Student: What surface of the target does this binder cover?

Tutor: A patch of strands and loops on a TfoX N-terminal domain-containing protein from Actinomycetes. The structures and binding changes we discuss are all computed, with nothing measured at the bench.

Student: The target's sequence is: MAYDEILAGRVRDRLAGLPGISDKRMFGSLAFLLDGRLAVGVTGDDLMVRVGPDGADDALTRPGARLMEMGGRRMRGWVRVDGAELDDDVLTEWLGRARDFLETLPPR

The starting minibinder, 89 residues long, is: SKMVAAIFKKYGVDPKIHENFMRKVYAEMAKPGNPNLTSNVIDLLEEFLADTLKSAKESGFKLSKKDESALRGYLIAVVAAVEAGLPPQ

Folding the sequences together gives this model.
Amino acid sequence: MAYDEILAGRVRDRLAGLPGISDKRMFGSLAFLLDGRLAVGVTGDDLMVRVGPDGADDALTRPGARLMEMGGRRMRGWVRVDGAELDDDVLTEWLGRARDFLETLPPR
Amino acid sequence: SKMVAAIFKKYGVDPKIHENFMRKVYAEMAKPGNPNLTSNVIDLLEEFLADTLKSAKESGFKLSKKDESALRGYLIAVVAAVEAGLPPQ
């Protein structure tokens, strides 16, 4: 297994019931989509969060948050968060950041 | 990508794997009106990942859990870029 199934379950439970929610396995990870757009992913023991380029600076001030390792400029919209930092309230806040970013995109 | 290059150097991965992957992605993106672009790129990324891990093993290495996880996460971000019409780097 290439991702923490307990963490994935916690993400799934918090996103359950949102209109347009789906998930898809890819690259041994589990990606969650809102209205067909990638929002977050569970990779290894960590959460990947789509915060957008404007949300990255603030997101990086949070404990255990870091840029995608060795990522290019096109990866600035993603932050990786250590699973060890993800108590229930912190996890909910990170999912909120992804939802906030997706709400800035044009309607589909 | 600097991340891919760093992993390839660290683990002795055959650089032709990245070259072949990029050639296939650009060929896929060059097709006009391609309704299968995203799904085909996901398949190419799965092949790229498998080839990378195999090449590292043939060189006597297994990617650390951290480096493998970083690579897998990077590939998710590449899919998002392709959906936005941006080529992978």

True or false: a binder with L75W and E83W binds about as well as the start?

Tutor: False; it is predicted to bind far worse. In the binder's helix 4, L75 rests on target F27, and E83 grazes target G36 and L38. Two tryptophans may be too bulky, but the variant cannot be placed reliably enough to tell. The start remains our reference, the best design so far.

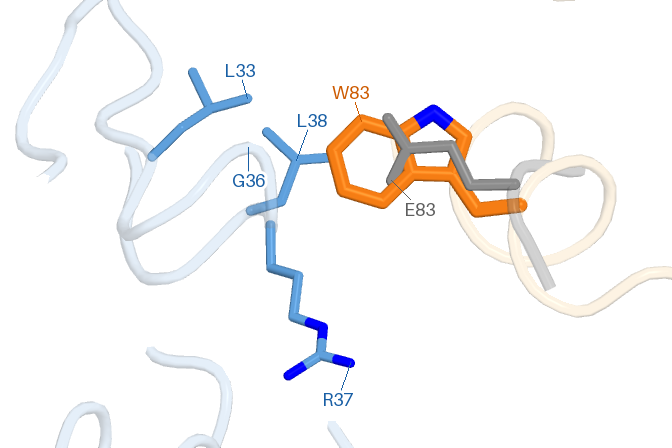
E83W overlaid on the earlier pose near target L33, G36, R37 and L38, with the old side chain gray, the new one orange and target residues blue. These views use one predicted model apiece and draw its polar contacts as dashes; the text follows the consensus of the predictions, so the two can differ.

Student: Is A70E with Q89N an improvement or a liability?

Tutor: A predicted improvement, and the new reference. In helix 4, A70 hardly reaches the target, whereas E70 forms salt bridges with target R66 and R80. Loop residue 89 loses most of its contact with target R74. Charge pairing plausibly helps, though neither change is tested alone.

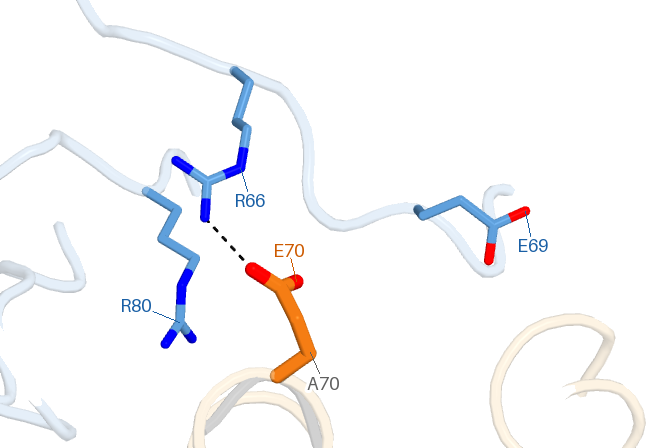
A70E beside target R66, E69 and R80.

Student: How does A80I rate: helpful, harmful or neutral?

Tutor: Helpful in the prediction, so it is kept. In helix 4, A80 touches target W78, and isoleucine adds target M75, probably filling a hydrophobic space better. The binder also shifts: its T38 gains target L33, G36 and L38, while its M3, I42 and S69 lose contacts.

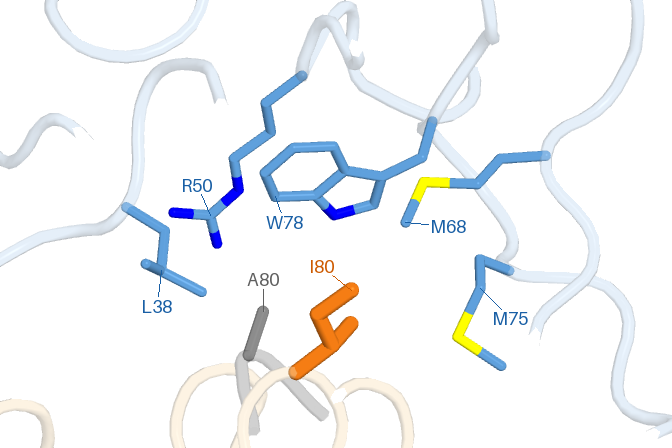
A80I among target L38, M68, M75 and W78.

Student: Do L45R and I80L weaken the interaction?

Tutor: Yes, predicted binding falls sharply. L80 keeps isoleucine's partners. In helix 3, R45 still touches target F27 and adds target M26 and R25, but binder E46 and R72 lose their hydrogen bonds to the target F27 backbone. Arginine may disturb that region, although leucine's shape could also matter.

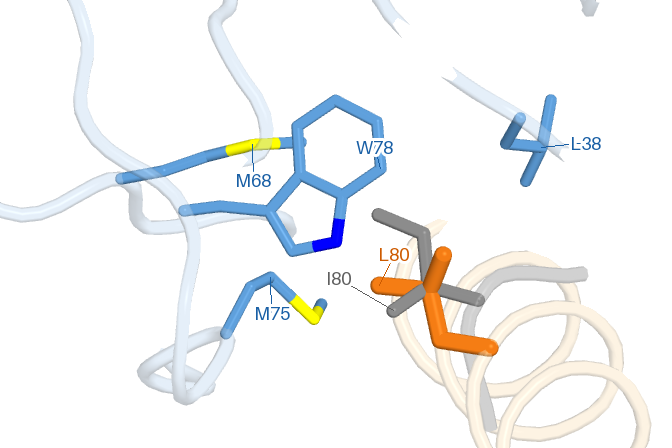
I80L among target L38, M68, M75 and W78.

Student: Suppose I80Y and E83F are present. Is this a poorer binder?

Tutor: Yes, a far poorer one is predicted. Y80 touches more of the target, but F83 gives up glutamate's salt bridges to target R50 and R108 and its hydrogen bond to the target L38 backbone. Lost charge pairing, crowding at 80, or both could be responsible.

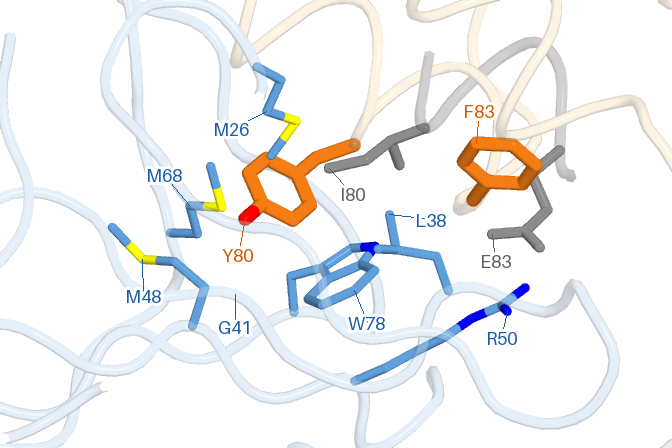
I80Y and E83F with target M26, L38, M48, R50, M68 and W78.

Student: Will G73I with L75G let the binder engage more strongly?

Tutor: No, modelled binding is much weaker. I73, in helix 4, settles against target M70, but G75 nearly loses target F27, and binder I76 and A77 lose packing too. Glycine may both remove a hydrophobic support and loosen the helix.

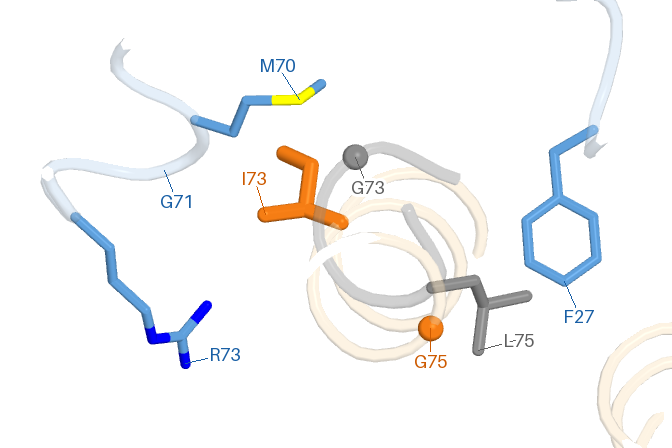
G73I and L75G near target F27, M70, G71 and R73.

Student: True or false: the variant with T38I and E46L roughly matches the reference?

Tutor: False; it is expected to bind worse. Both helix 3 positions keep their packing but lose hydrogen bonds to the target backbone, T38's at G36 and E46's at F27. Hydrocarbon side chains cannot supply those bonds, which may explain the decline.

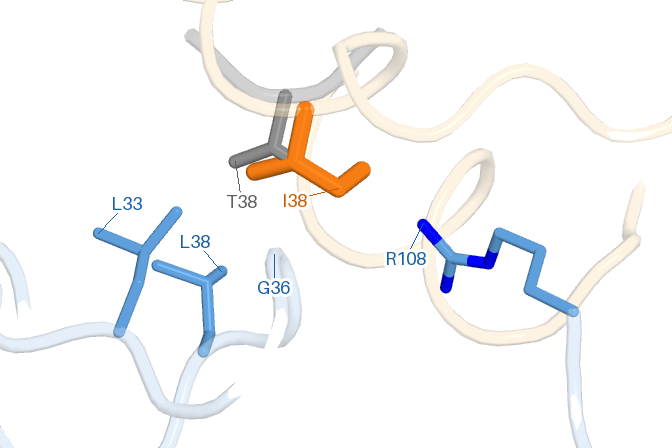
T38I beside target L33, G36, L38 and R108.

Student: Do L45G and E83D improve binding, or are they a liability?

Tutor: They improve predicted binding and join the reference. G45 nearly lets go of target F27. D83 retains the salt bridges to target R50 and R108 and the bond to target L38, adding a backbone hydrogen bond with that R108. The shorter acid may fit better, but either change could carry the gain.

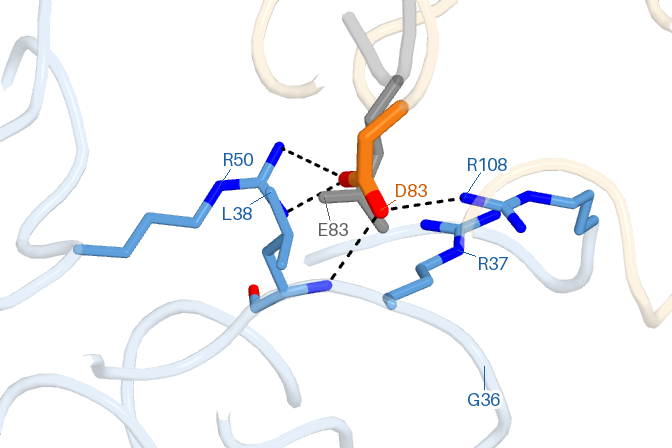
E83D beside target L38, R50 and R108.

Student: Does D83Y help, hurt or do neither?

Tutor: It hurts predicted binding badly. Tyrosine lies against target R37 and R50 but loses aspartate's salt bridges and hydrogen bonds. As a lone change, it strongly suggests that this arginine-rich spot prefers an acid.

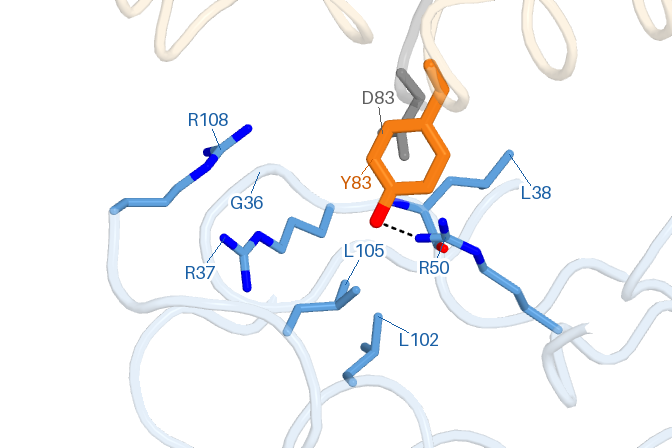
D83Y among target R37, L38, R50 and R108.

Student: Does R72I with D83W loosen the interaction?

Tutor: Yes, greatly, in the model. In helix 4, I72 still touches target M1 and F27 but loses arginine's hydrogen bond. W83 leans on target R37, L105 and R108 without salt bridges. Given D83Y, losing the acid is the likelier cause.

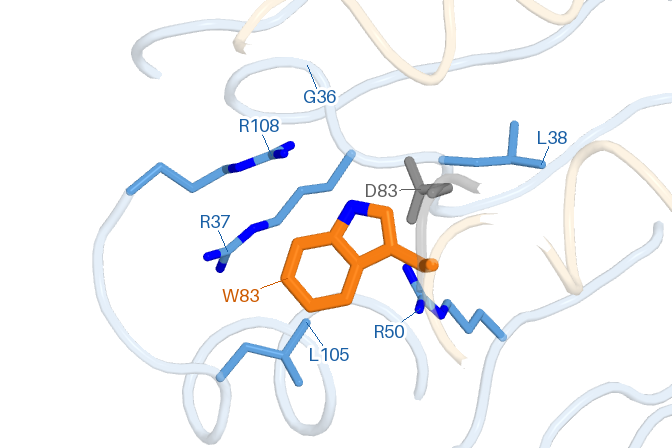
D83W among target R37, R50, L105 and R108.

Student: Would G73L make a poorer binder?

Tutor: No, it is predicted to be about as good. Glycine skims target M70 and G71, while leucine packs against that methionine. There seems to be room but little reward, so the reference stands.

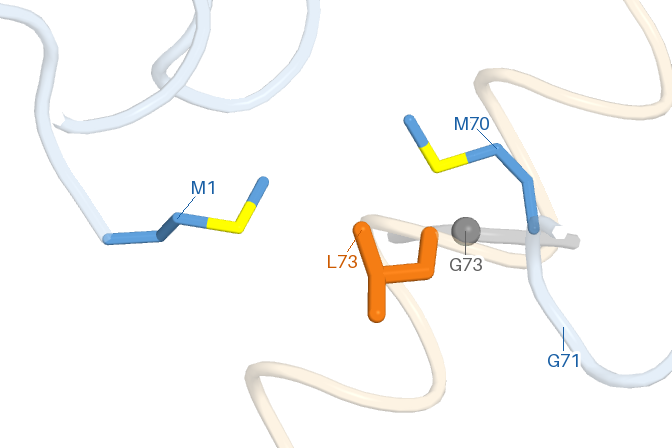
G73L near target M1, M70 and G71.

Student: Will R72M give a stronger hold?

Tutor: No, the expected strength is similar. Methionine keeps the contacts with target M1 and F27 without bonding to the latter's backbone, so arginine's hydrogen bond appears dispensable.

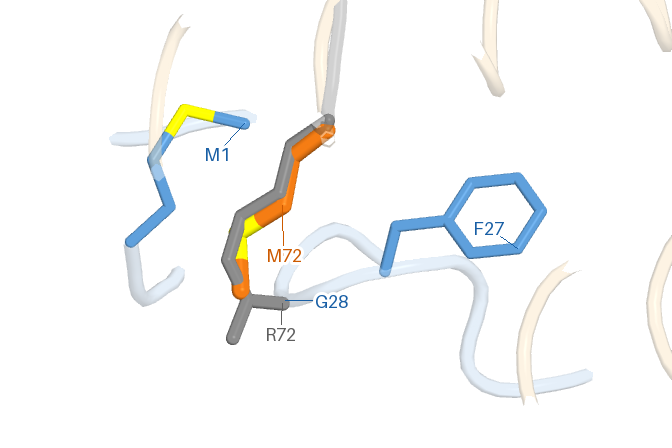
R72M beside target M1, F27 and G28.

Student: True or false: R72H with A84E leaves binding about equal?

Tutor: True, as modelled. H72 preserves the packing and hydrogen bond at target F27 but loses target M1. In helix 4, A84 only brushes target R50, while E84 hydrogen-bonds to target W78. Neither change is kept.

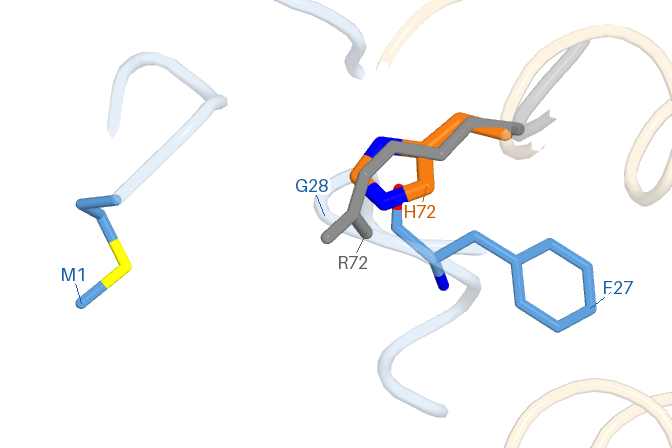
R72H beside target M1, F27 and G28.

Student: Is S39A with I80M an asset or a liability?

Tutor: Neither; the prediction is neutral. In helix 3, A39 still touches target K24 but loses serine's hydrogen bond. M80 adds target M48 and M68 to isoleucine's partners. Both changes may be harmless, or their effects may cancel.

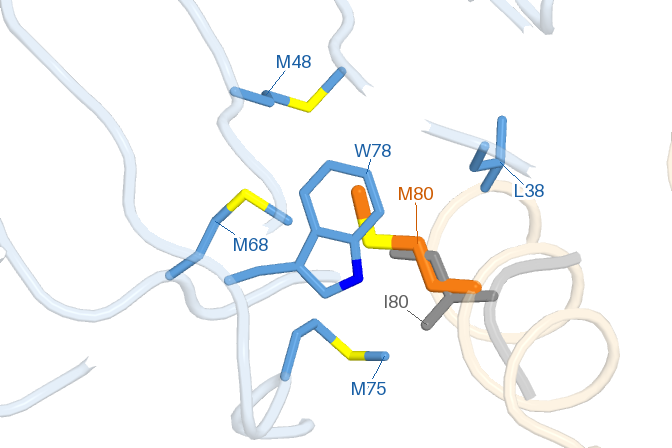
I80M among target M48, M68, M75 and W78.

Student: How would you rate N36D with S39E?

Tutor: Neutral for predicted binding. Binder loop position 36 has no lasting target contact either way. E39 stays against target K24, losing the hydrogen bond and forming no salt bridge. Nearby opposite charges do not necessarily pair.

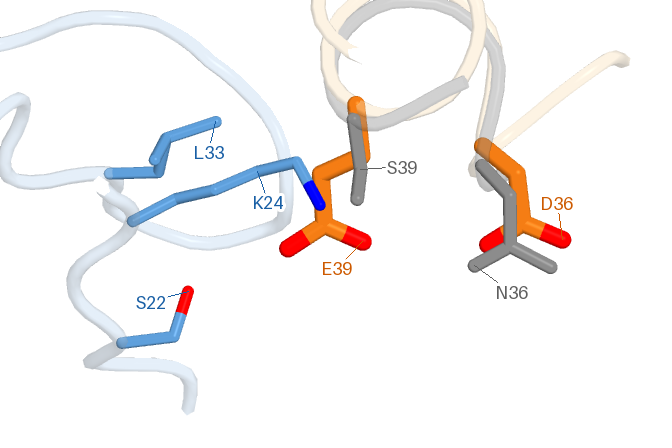
S39E and N36D with target S22, K24 and L33.

Student: Do S39A and D83R weaken the interaction?

Tutor: Yes, the computed loss is large. R83 replaces the salt bridges with a positive charge near target R108. The binder shifts, its A39 leaves target K24, and its T38 loses target L33, G36 and L38. Since S39A is tolerated alongside I80M, charge reversal is the main suspect.

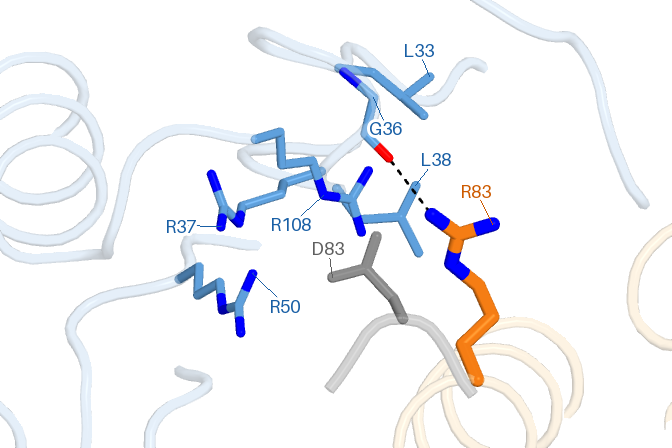
D83R near target G36, L38, R50 and R108.

Student: Suppose the binder carries A77Y. Does binding suffer?

Tutor: No, predicted binding stays about level. In helix 4, A77 touches target M70 and M75. Tyrosine trades the former for packing and a hydrogen bond with target R73, apparently an even exchange.

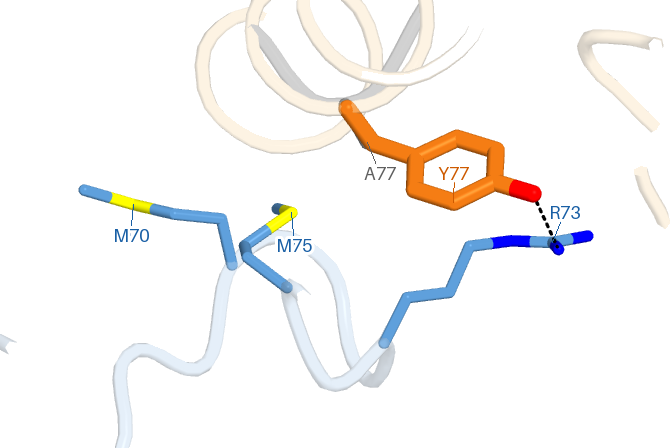
A77Y beside target M70, R73 and M75.

Student: Will A84D make the binder engage more strongly?

Tutor: No, about as strongly in the model. A glancing contact with target R50 becomes a salt bridge. The contacts don't explain why that brings no gain.

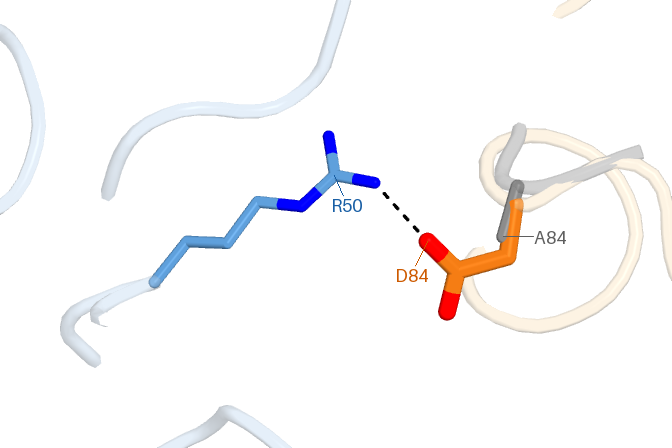
A84D beside target R50.

Student: True or false: the E70H variant and the reference bind about equally?

Tutor: True, by prediction. Neither residue holds a steady target contact. The salt bridges E70 makes on its introduction are absent in this reference, so there is probably little to lose.

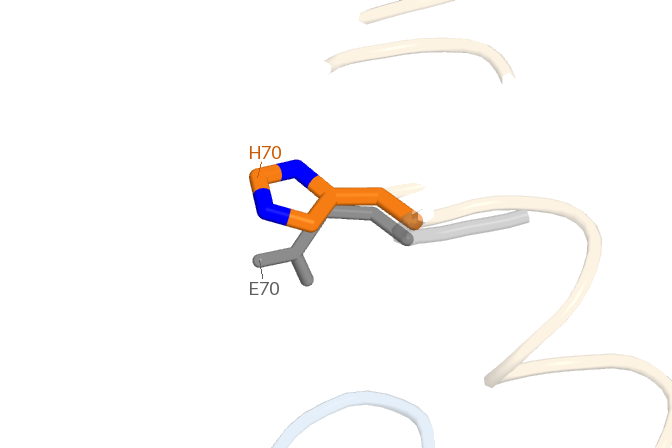
E70H, with no target residue close enough to draw.

Student: Which design ranks best overall?

Tutor: The one carrying L45G, A70E, A80I, E83D and Q89N, predicted to bind far better than the start and with a confidently modelled interface. Its sequence is: SKMVAAIFKKYGVDPKIHENFMRKVYAEMAKPGNPNLTSNVIDLGEEFLADTLKSAKESGFKLSKKDESELRGYLIAVVIAVDAGLPPN

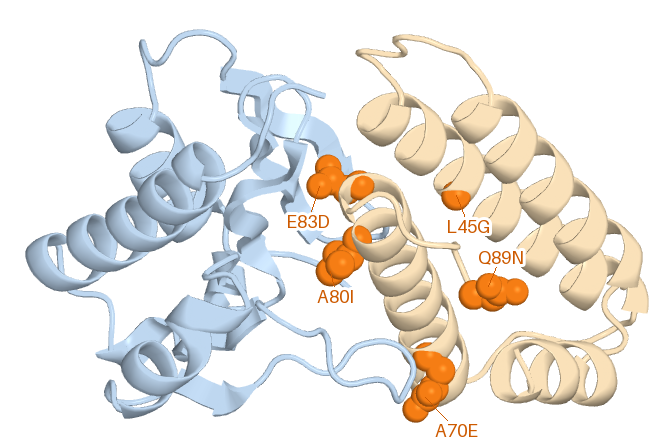
The final complex, with the target pale blue, the binder pale orange and side chains that differ from the start as orange spheres.

Student: So what does this target want from a binder?

Tutor: The predictions favor a hydrophobic face on helix 4. Binder L75, I76 and V79 gather around target F27, and I80 covers target M75 and W78. At 80, isoleucine beats alanine, and methionine appears acceptable. Beside that face, they favor an acid at binder 83, pairing with target R50 and R108.

On helix 3, they favor side chains that hydrogen-bond to the target backbone, T38 and E46, though these are only tested together. Binder S39 and D43 meet target K24. Binder positions 39, 70, 72, 73, 77 and 84 each tolerate some substitution in the later references.

Above all, the predictions argue against an aromatic or positive residue at binder 83. With less certainty, because the changes come paired, they also discourage glycine or tryptophan at 75 and arginine at 45.